# Fitting a nanobody to a charged surface of dihydrofolate reductase

A surface that mixes basic side chains, acidic side chains and exposed backbone poses a chemical problem: a binder must replace the water it displaces with suitable partners. Bacterial dihydrofolate reductase presented such a site to a 125-residue nanobody.

Target sequence: MAICMIAAVGKNLELGKGNDLIWHFKDDMAFFKETTMGSSVIMGRKTFESLPKALPRRKNIVITTRKDYEAEGATVVNSIENALKEVDSDNAFIIGGGDIYKQFLPMADKLYLTEIEADCDDAQVFFPAFNKDEYDKELLASYYDKGVHFSHICYTKNNN

Starting nanobody: EVQLVESGGGVVQPGRSLRLSCAASGFTLSNDFMHWVRQAPGKGLEWIGNIAPNGRKAYNPSLKSLVTISRDDSTNTLYLQMNSLRAEDTAIYYCAREENFLGNDDSDEFDFPSWGKGTLVTVSS

A model of the two together, with the target as the first chain:
Amino acid sequence: MAICMIAAVGKNLELGKGNDLIWHFKDDMAFFKETTMGSSVIMGRKTFESLPKALPRRKNIVITTRKDYEAEGATVVNSIENALKEVDSDNAFIIGGGDIYKQFLPMADKLYLTEIEADCDDAQVFFPAFNKDEYDKELLASYYDKGVHFSHICYTKNNN
Amino acid sequence: EVQLVESGGGVVQPGRSLRLSCAASGFTLSNDFMHWVRQAPGKGLEWIGNIAPNGRKAYNPSLKSLVTISRDDSTNTLYLQMNSLRAEDTAIYYCAREENFLGNDDSDEFDFPSWGKGTLVTVSS
């Protein structure tokens, strides 16, 4: 089982302003769907509740410490360890939010980042900083859309 | 200034229905996760449910068949519909605001930054 993280980030690792994504691109939405399809996805409670519904054809795993919580279309767990026990695929994808990314980063095998060549001065949520020397970088694709360059990058943890 | 004011409580007979209101001011109610919580006499807090900014709802499984949460964005008002009321539903009912902040994707239980003062519901013949 590989632990993968997937996120879209600005130049300074900006994720969003509160619950809102700063940038919306159709090719990034397609990438997210294609990359995660058929895999278990792990997220926090607010991220799950911000979806219109549970993500189809993916096992949705929601981490919360709330005792009386039920999530339609998802498996609810109370810890990272219990989330990983519920994974039913070769890859597990961490899809947010910010505190969930931070907790999983030390154990992540791959980071699928959409790197957007823009910044946002009023961003409030950031992807956790990571040492790029610990990863092998692969450019998957590059785009120009709505006046902004962005790239799909896969960082794979190395043995250095 | 953020304020939450509950109303609609009172004495009701068992088996009846009751609708509680929570008037919000100082923020746009639909930008945040809004919660209903109750406290029966001599008991701890019990989470009833919440409504997310996009309108998605989540409920305490033990209460799910008895309650409905809704909101009216035009009046900035949160509602709790309760049906088939029982004596054990006697409680103070609170609305609470949880900020829409993905950096903290789960709050500690009942650690909400803003609460109403509550409205008392007494179920009695």
């Amino acid at each position: 089982m590989a632990i993968c993280m997937i996120a879209a980030v600005g130049k300074n690792l900006e994720l969003g302003k509160g619950n809102d994504l700063i940038w919306h691109f159709k090719d990034d939405m397609a990438f997210f769907k294609e990359t995660t399809m058929g895999s278990s996805v792990i997220m926090g409670r607010k991220t799950f509740e911000s979806l219109p519904k549970a993500l189809p054809r993916r096992k949705n795993i929601v981490i919360t410490t709330r005792k009386d919580y039920e999530a339609e279309g998802a498996t609810v767990v109370n810890s990272i360890e219990n989330a990983l026990k519920e994974v039913d695929s070769d890859n597990a994808f961490i899809i947010g939010g910010g505190d969930i990314y931070k907790q999983f980063l030390p154990m992540a095998d791959k980071l699928y980042l959409t790197e957007i060549e823009a910044d946002c001065d009023d961003a409030q949520v950031f992807f956790p900083a990571f040492n790029k020397d610990e990863y092998d970088k692969e450019l998957l694709a590059s785009y120009y859309d709505k006046g902004v360059h962005f790239s799909h990058i896969c960082y794979t943890k190395n043995n250095n | 200034e953020v304020q939450l004011v509950e109303s609609g409580g009172g004495v009701v007979q068992p088996g009846r229905s009751l609708r509680l209101s929570c008037a919000a001011s100082g923020f746009t109610l639909s930008n945040d996760f809004m919660h209903w919580v109750r406290q029966a006499p001599g008991k701890g807090l019990e989470w009833i449910g919440n409504i997310a900014p996009n309108g998605r709802k989540a409920y305490n499984p033990s209460l799910k068949s008895l309650v409905t949460i809704s909101r009216d964005d035009s009046t900035n008002t949160l509602y709790l519909q309760m049906n088939s009321l029982r004596a054990e539903d006697t409680a103070i009912y609170y609305c609470a605001r949880e900020e829409n902040f993905l950096g903290n994707d789960d709050s500690d239980e009942f650690d909400f930054p803003s609460w109403g003062k509550g409205t008392l519901v007494t179920v009695s013949s």

All structures and outcomes here were computed from predicted interfaces, and none was measured. Numbering runs sequentially along each chain, without an antibody scheme. Every mutation was made in the binder, on the best design so far, called the template.

## The edge of CDR3

Binder Phe101 rested against target Val125 until p.Phe101Asn replaced its ring with a small amide. The modelled interaction became much stronger, and this mutant became the template. Asn101 formed a backbone hydrogen bond to target Lys46, while binder Ser107 gained a hydrogen bond to target Arg66. The smaller residue may have let the loop settle more favorably.

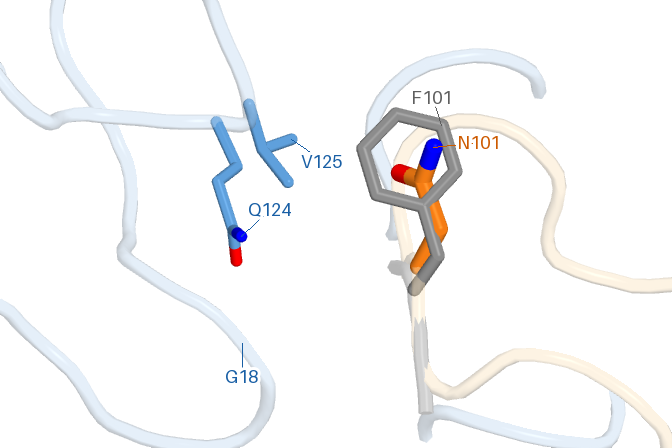
Binder p.Phe101Asn, with the old side chain gray, the new one orange, and target Gly18, Gln124 and Val125 blue. These views use one predicted model apiece and draw its polar contacts as dashes; some don't hold up in repeat predictions, and the text doesn't count them.

## CDR1 and CDR2 around target Glu49

In CDR2, p.Ala58Trp enlarged a residue that only grazed target Glu49 and Tyr69. The mutant ranked about level with the template and was set aside. Trp58 lay against target Phe48, Glu49 and Tyr69, but binder Arg56 lost its packing on target Phe48, Glu49 and Lys53. Gain and loss plausibly cancelled.

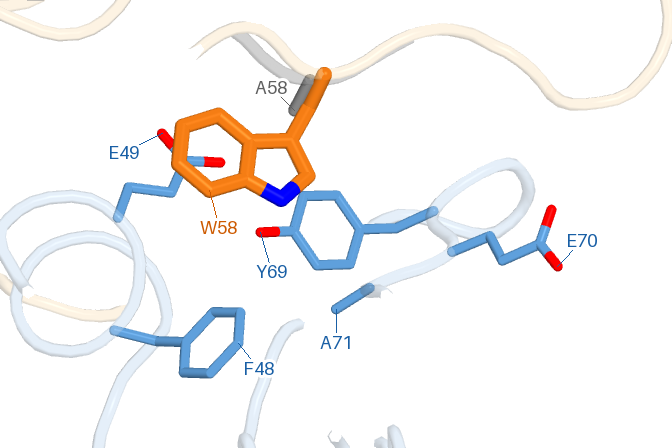
Binder p.Ala58Trp beside target Phe48, Glu49 and Tyr69.

The CDR1 mutation p.Phe33Tyr added a hydroxyl to a ring seated against target Lys46 and Glu49. This mutant was far inferior by the score. Its complex could not be predicted reliably, so a lack of room for the hydroxyl is only a guess.

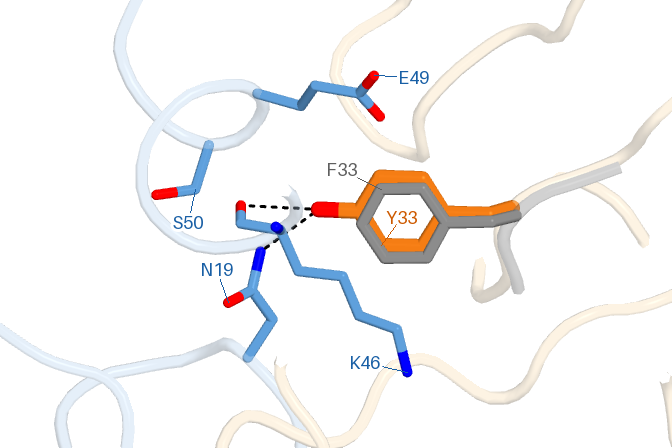
Binder p.Phe33Tyr near target Lys46 and Glu49.

With p.Ala58Val, a compact branched side chain replaced the methyl that scarcely reached target Glu49 and Tyr69. It ranked higher and was carried forward. Val58 packed against both residues, although binder Trp47 lost contact with target Asp68. Valine apparently filled the gap without disturbing binder Arg56 as tryptophan had.

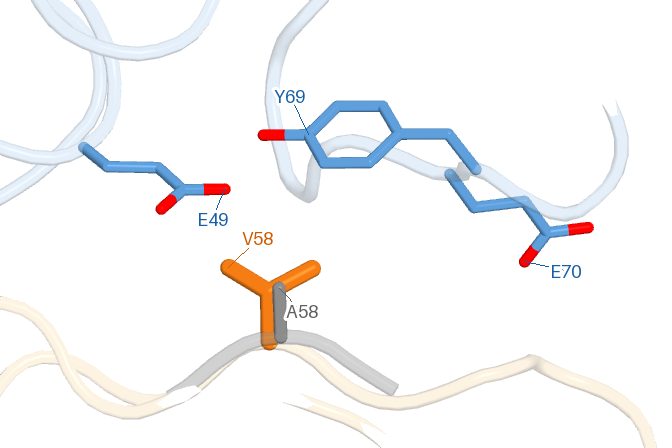
Binder p.Ala58Val beside target Glu49, Tyr69 and Glu70.

## Around target Arg45, Lys46 and Arg66

Binder Glu109 in CDR3 lay near the like charge of target Asp68, and p.Glu109Asp shortened it by one carbon. The ranking hardly moved, so the template stayed. Asp109 had no consistent partner, and binder Ser107 lost its bond to target Arg66, perhaps offsetting any relief from repulsion.

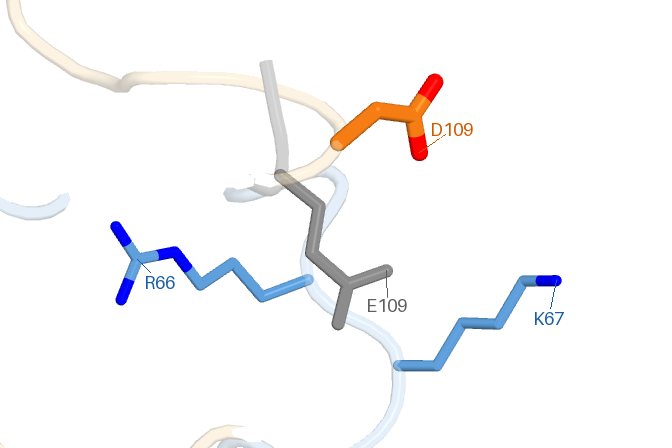
Binder p.Glu109Asp near target Arg66 and Lys67.

In CDR1, p.His35Ser shrank a residue in light contact with target Arg45 and Arg66. The modelled interaction grew much weaker. Ser35 still brushed target Arg66, and binder Asn50 and Asp105 even gained hydrogen bonds, so the contacts did not explain the drop. Serine may have been too small to support the neighboring loops.

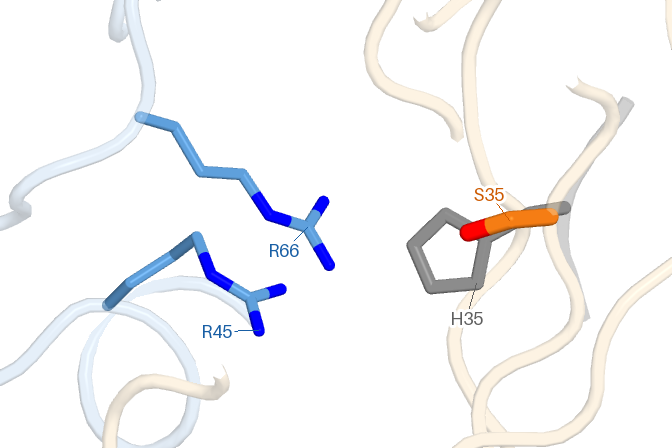
Binder p.His35Ser facing target Arg45 and Arg66.

Binder Asn104 bonded to target Lys46 through its backbone, and p.Asn104Tyr gave this CDR3 position an aromatic ring. The mutant ranked lower. The bond survived, leaving no clear cause among the contacts, though tyrosine may have suited the loop's shape less well.

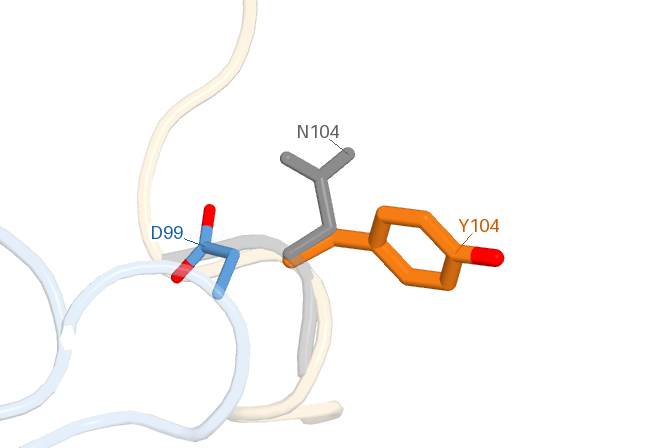
Binder p.Asn104Tyr near target Asp99.

The mutation p.Phe112Glu put a carboxylate in place of a CDR3 ring that leaned on target Arg66. By the score, it was far inferior. Glu112 found no lasting contact, and binder Asp106 changed partners, losing its salt bridge to target Arg45 and its hydrogen bond to target Thr64. The ring probably braced the loop in a way that a complementary charge could not.

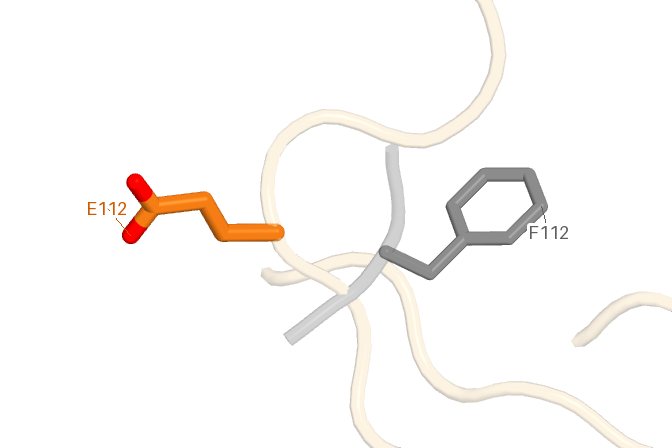
Binder p.Phe112Glu, with the old binder laid onto the new pose and no target residue close enough to draw.

Back in CDR1, p.His35Gln placed an amide where histidine skimmed target Arg45 and Arg66. The modelled interaction was essentially unchanged, and histidine was retained. Binder Gln35 and Asn50 both gained hydrogen bonds to target Arg66, but binder Ser107 lost its own, and binder Asp105 lost one to the backbone of target Arg45. This looked like an even trade.

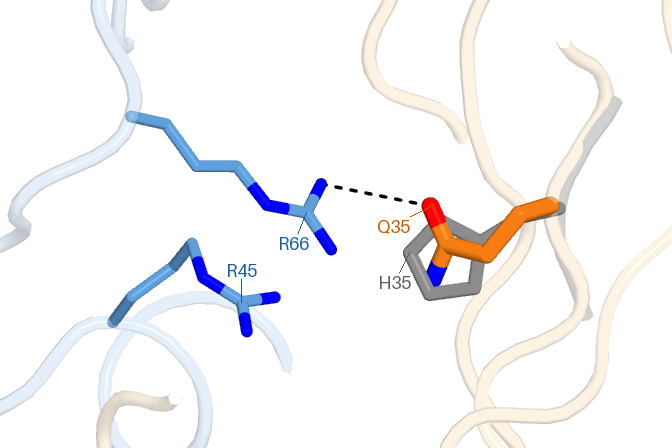
Binder p.His35Gln facing target Arg45 and Arg66.

Binder Ser107 was hydrogen-bonded to target Arg66 when p.Ser107Tyr moved its hydroxyl to the end of a ring. A weaker modelled interaction followed. Tyr107 lost the bond and only grazed target Arg45, Thr65 and Arg66, suggesting that the hydroxyl needed serine's short reach.

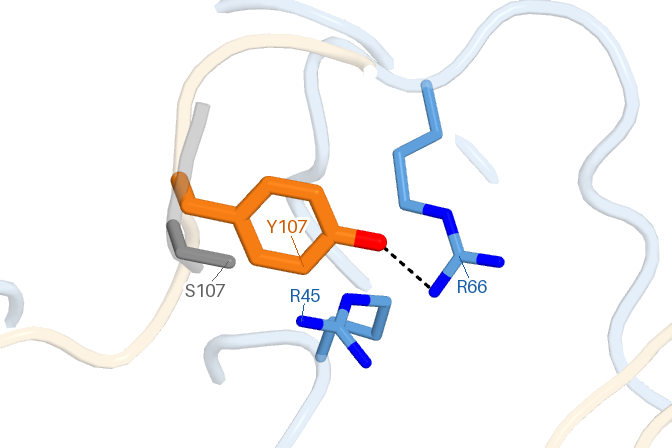
Binder p.Ser107Tyr beside target Arg45 and Arg66.

## The flanks of the site

In CDR2, p.Val58Lys introduced a positive charge where valine sat against target Glu49 and Tyr69. The mutant ranked far lower, and no trustworthy arrangement of the complex emerged. Despite the acidic neighbor, this position may favor nonpolar packing over a long, charged side chain.

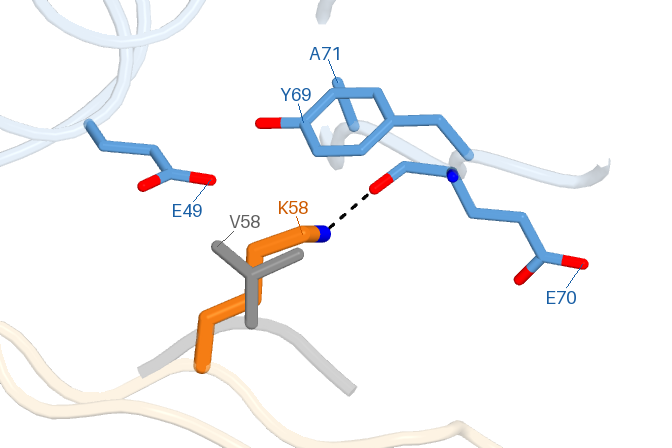
Binder p.Val58Lys near target Glu49, Tyr69 and Glu70.

In the template, binder Asn100 made only glancing contact with target Gln124, and p.Asn100Gly removed its side chain. This mutant was superior by the score and became the template. Gly100 formed a backbone hydrogen bond to target Asn19, and binder Asn101 settled against target Gly18 and Val125. Binder Asp105 also escaped the like charge of target Asp99, although binder Asp106 lost a bond to target Thr65. Glycine's flexibility probably allowed CDR3 a better fit.

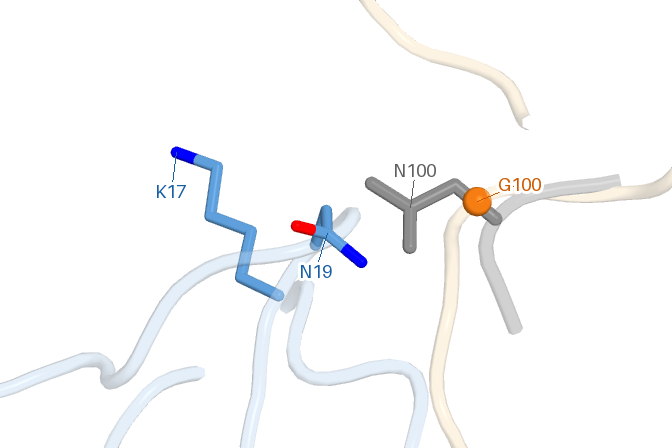
Binder p.Asn100Gly near target Lys17 and Asn19.

On this template, p.Glu109Asp shortened a glutamate that now rested on target Arg66. The two designs ranked about equally, and glutamate stayed. Asp109 again held no stable contact, which suggested that this side chain contributed little overall.

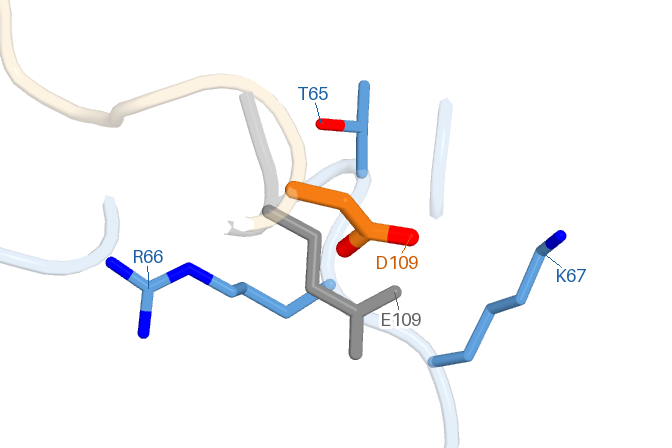
Binder p.Glu109Asp near target Thr65, Arg66 and Lys67.

## Side chains of CDR2 and CDR1

Binder Arg56 bonded to the backbone of target Phe48 and Leu51 and lay along target Phe48, Glu49 and Lys53. Replacing it through p.Arg56His gave a far lower ranking. The binder's placement became uncertain, but histidine presumably lacked the reach and hydrogen-bond donors to bridge both backbone groups.

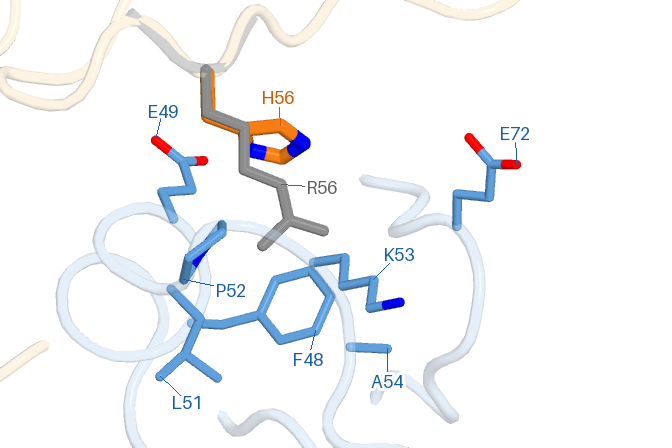
The p.Arg56His mutant laid onto the template's pose, near target Phe48, Glu49, Leu51 and Lys53.

With p.His35Trp, a larger ring replaced the histidine just touching target Arg45 and Arg66. It made no appreciable difference to the ranking and was not adopted. Trp35 packed against both arginines, binder Trp47 bonded to the backbone of target Lys67, and binder Asp106 gained a salt bridge to target Arg66. Why these additions brought no benefit was unclear. Taken together, serine, glutamine and tryptophan suggested that the position needed a minimum of bulk, beyond which more did little.

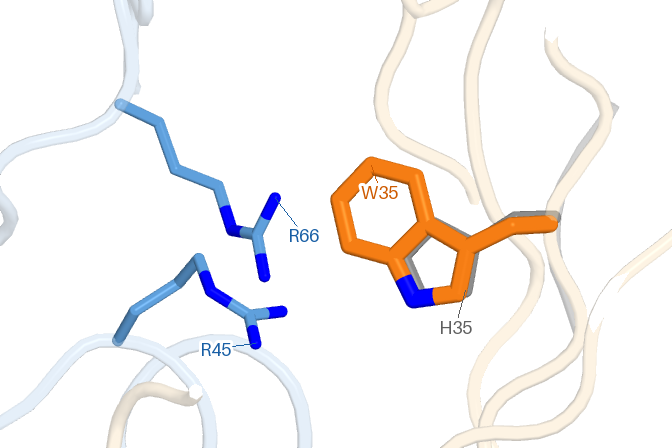
Binder p.His35Trp facing target Arg45 and Arg66.

## CDR3 against the target backbone

The mutation p.Asp105Asn neutralized a binder residue that bonded to the backbone of target Gly44, Arg45, Lys46, Thr47 and Gly97, and to the side chains of target Thr47 and Asp99. The modelled interaction weakened. Asn105 packed against target Gly44 and Ile100 but bonded only to target Lys46 and Asp99. A carboxylate suits the exposed backbone NH groups at the start of a helix, and an amide was probably a poorer partner for them.

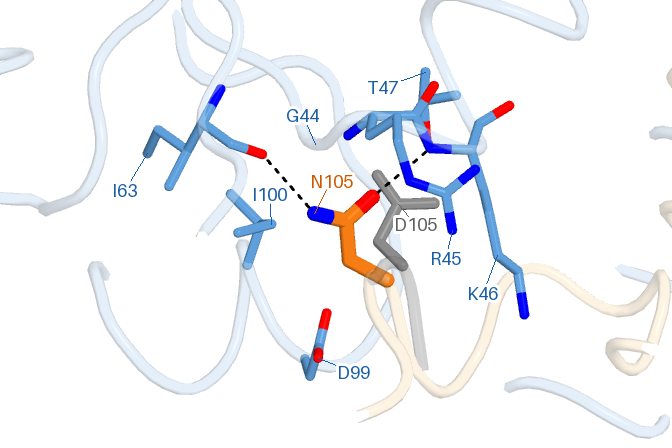
Binder p.Asp105Asn among target Gly44, Arg45, Lys46, Thr47, Asp99 and Ile100.

Binder Gly103 shared a backbone-to-backbone hydrogen bond with target Asp99, and p.Gly103Pro introduced a rigid ring there. The mutant was far inferior by the score. That bond persisted, but binder Gly100, Asn101 and Leu102 lost contacts with target Asn19, Val125 and Thr47, respectively. Proline's restricted backbone likely distorted the preceding stretch of loop.

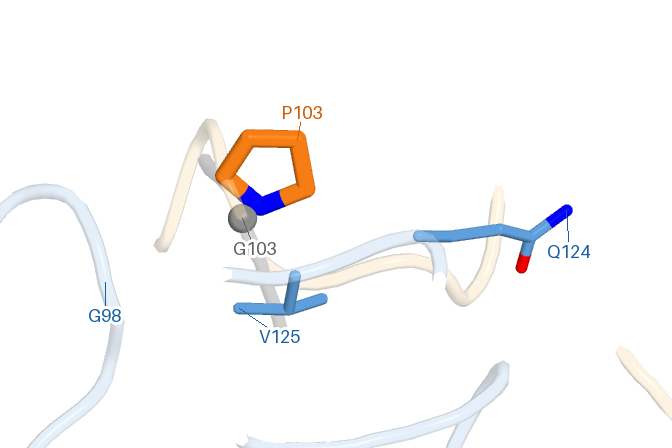
Binder p.Gly103Pro near target Gly98, Gln124 and Val125.

## The whole interface

The best design carried p.Ala58Val/p.Asn100Gly/p.Phe101Asn. It ranked far higher than the start, and its interface was predicted with confidence.

Final nanobody: EVQLVESGGGVVQPGRSLRLSCAASGFTLSNDFMHWVRQAPGKGLEWIGNIAPNGRKVYNPSLKSLVTISRDDSTNTLYLQMNSLRAEDTAIYYCAREEGNLGNDDSDEFDFPSWGKGTLVTVSS

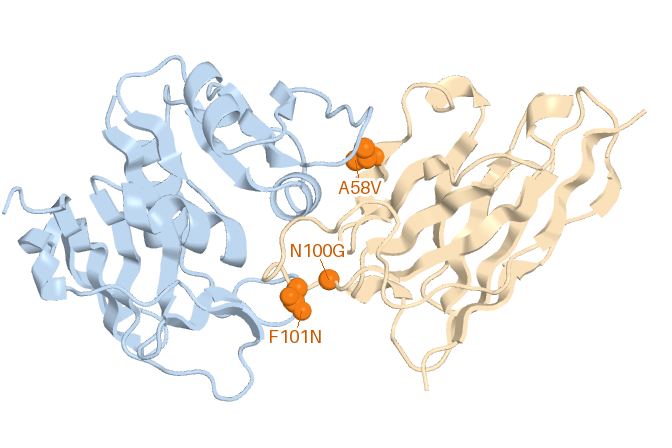
The final complex, with the target pale blue, the binder pale orange and the side chains that differ from the start as orange spheres.

The predictions favored a binder whose CDR3 followed the target closely, with glycine at 100 and 103 and asparagine at 101 and 104. Binder Asp105 supplied a carboxylate for the start of a target helix. Binder Glu98 and Asp106, neither of them mutated, formed salt bridges with the basic patch, while target Arg66 was best met by a short hydroxyl side chain at binder position 107 and an aromatic ring at 112.

In the other binder loops, the predictions favored phenylalanine at 33, more bulk than serine at 35, arginine's long reach at 56 and a compact hydrophobic residue at 58. They disfavored tyrosine at 33, 104 or 107, proline at 103, and trading packing for charge at 58 or 112, even with an opposite charge nearby on the target.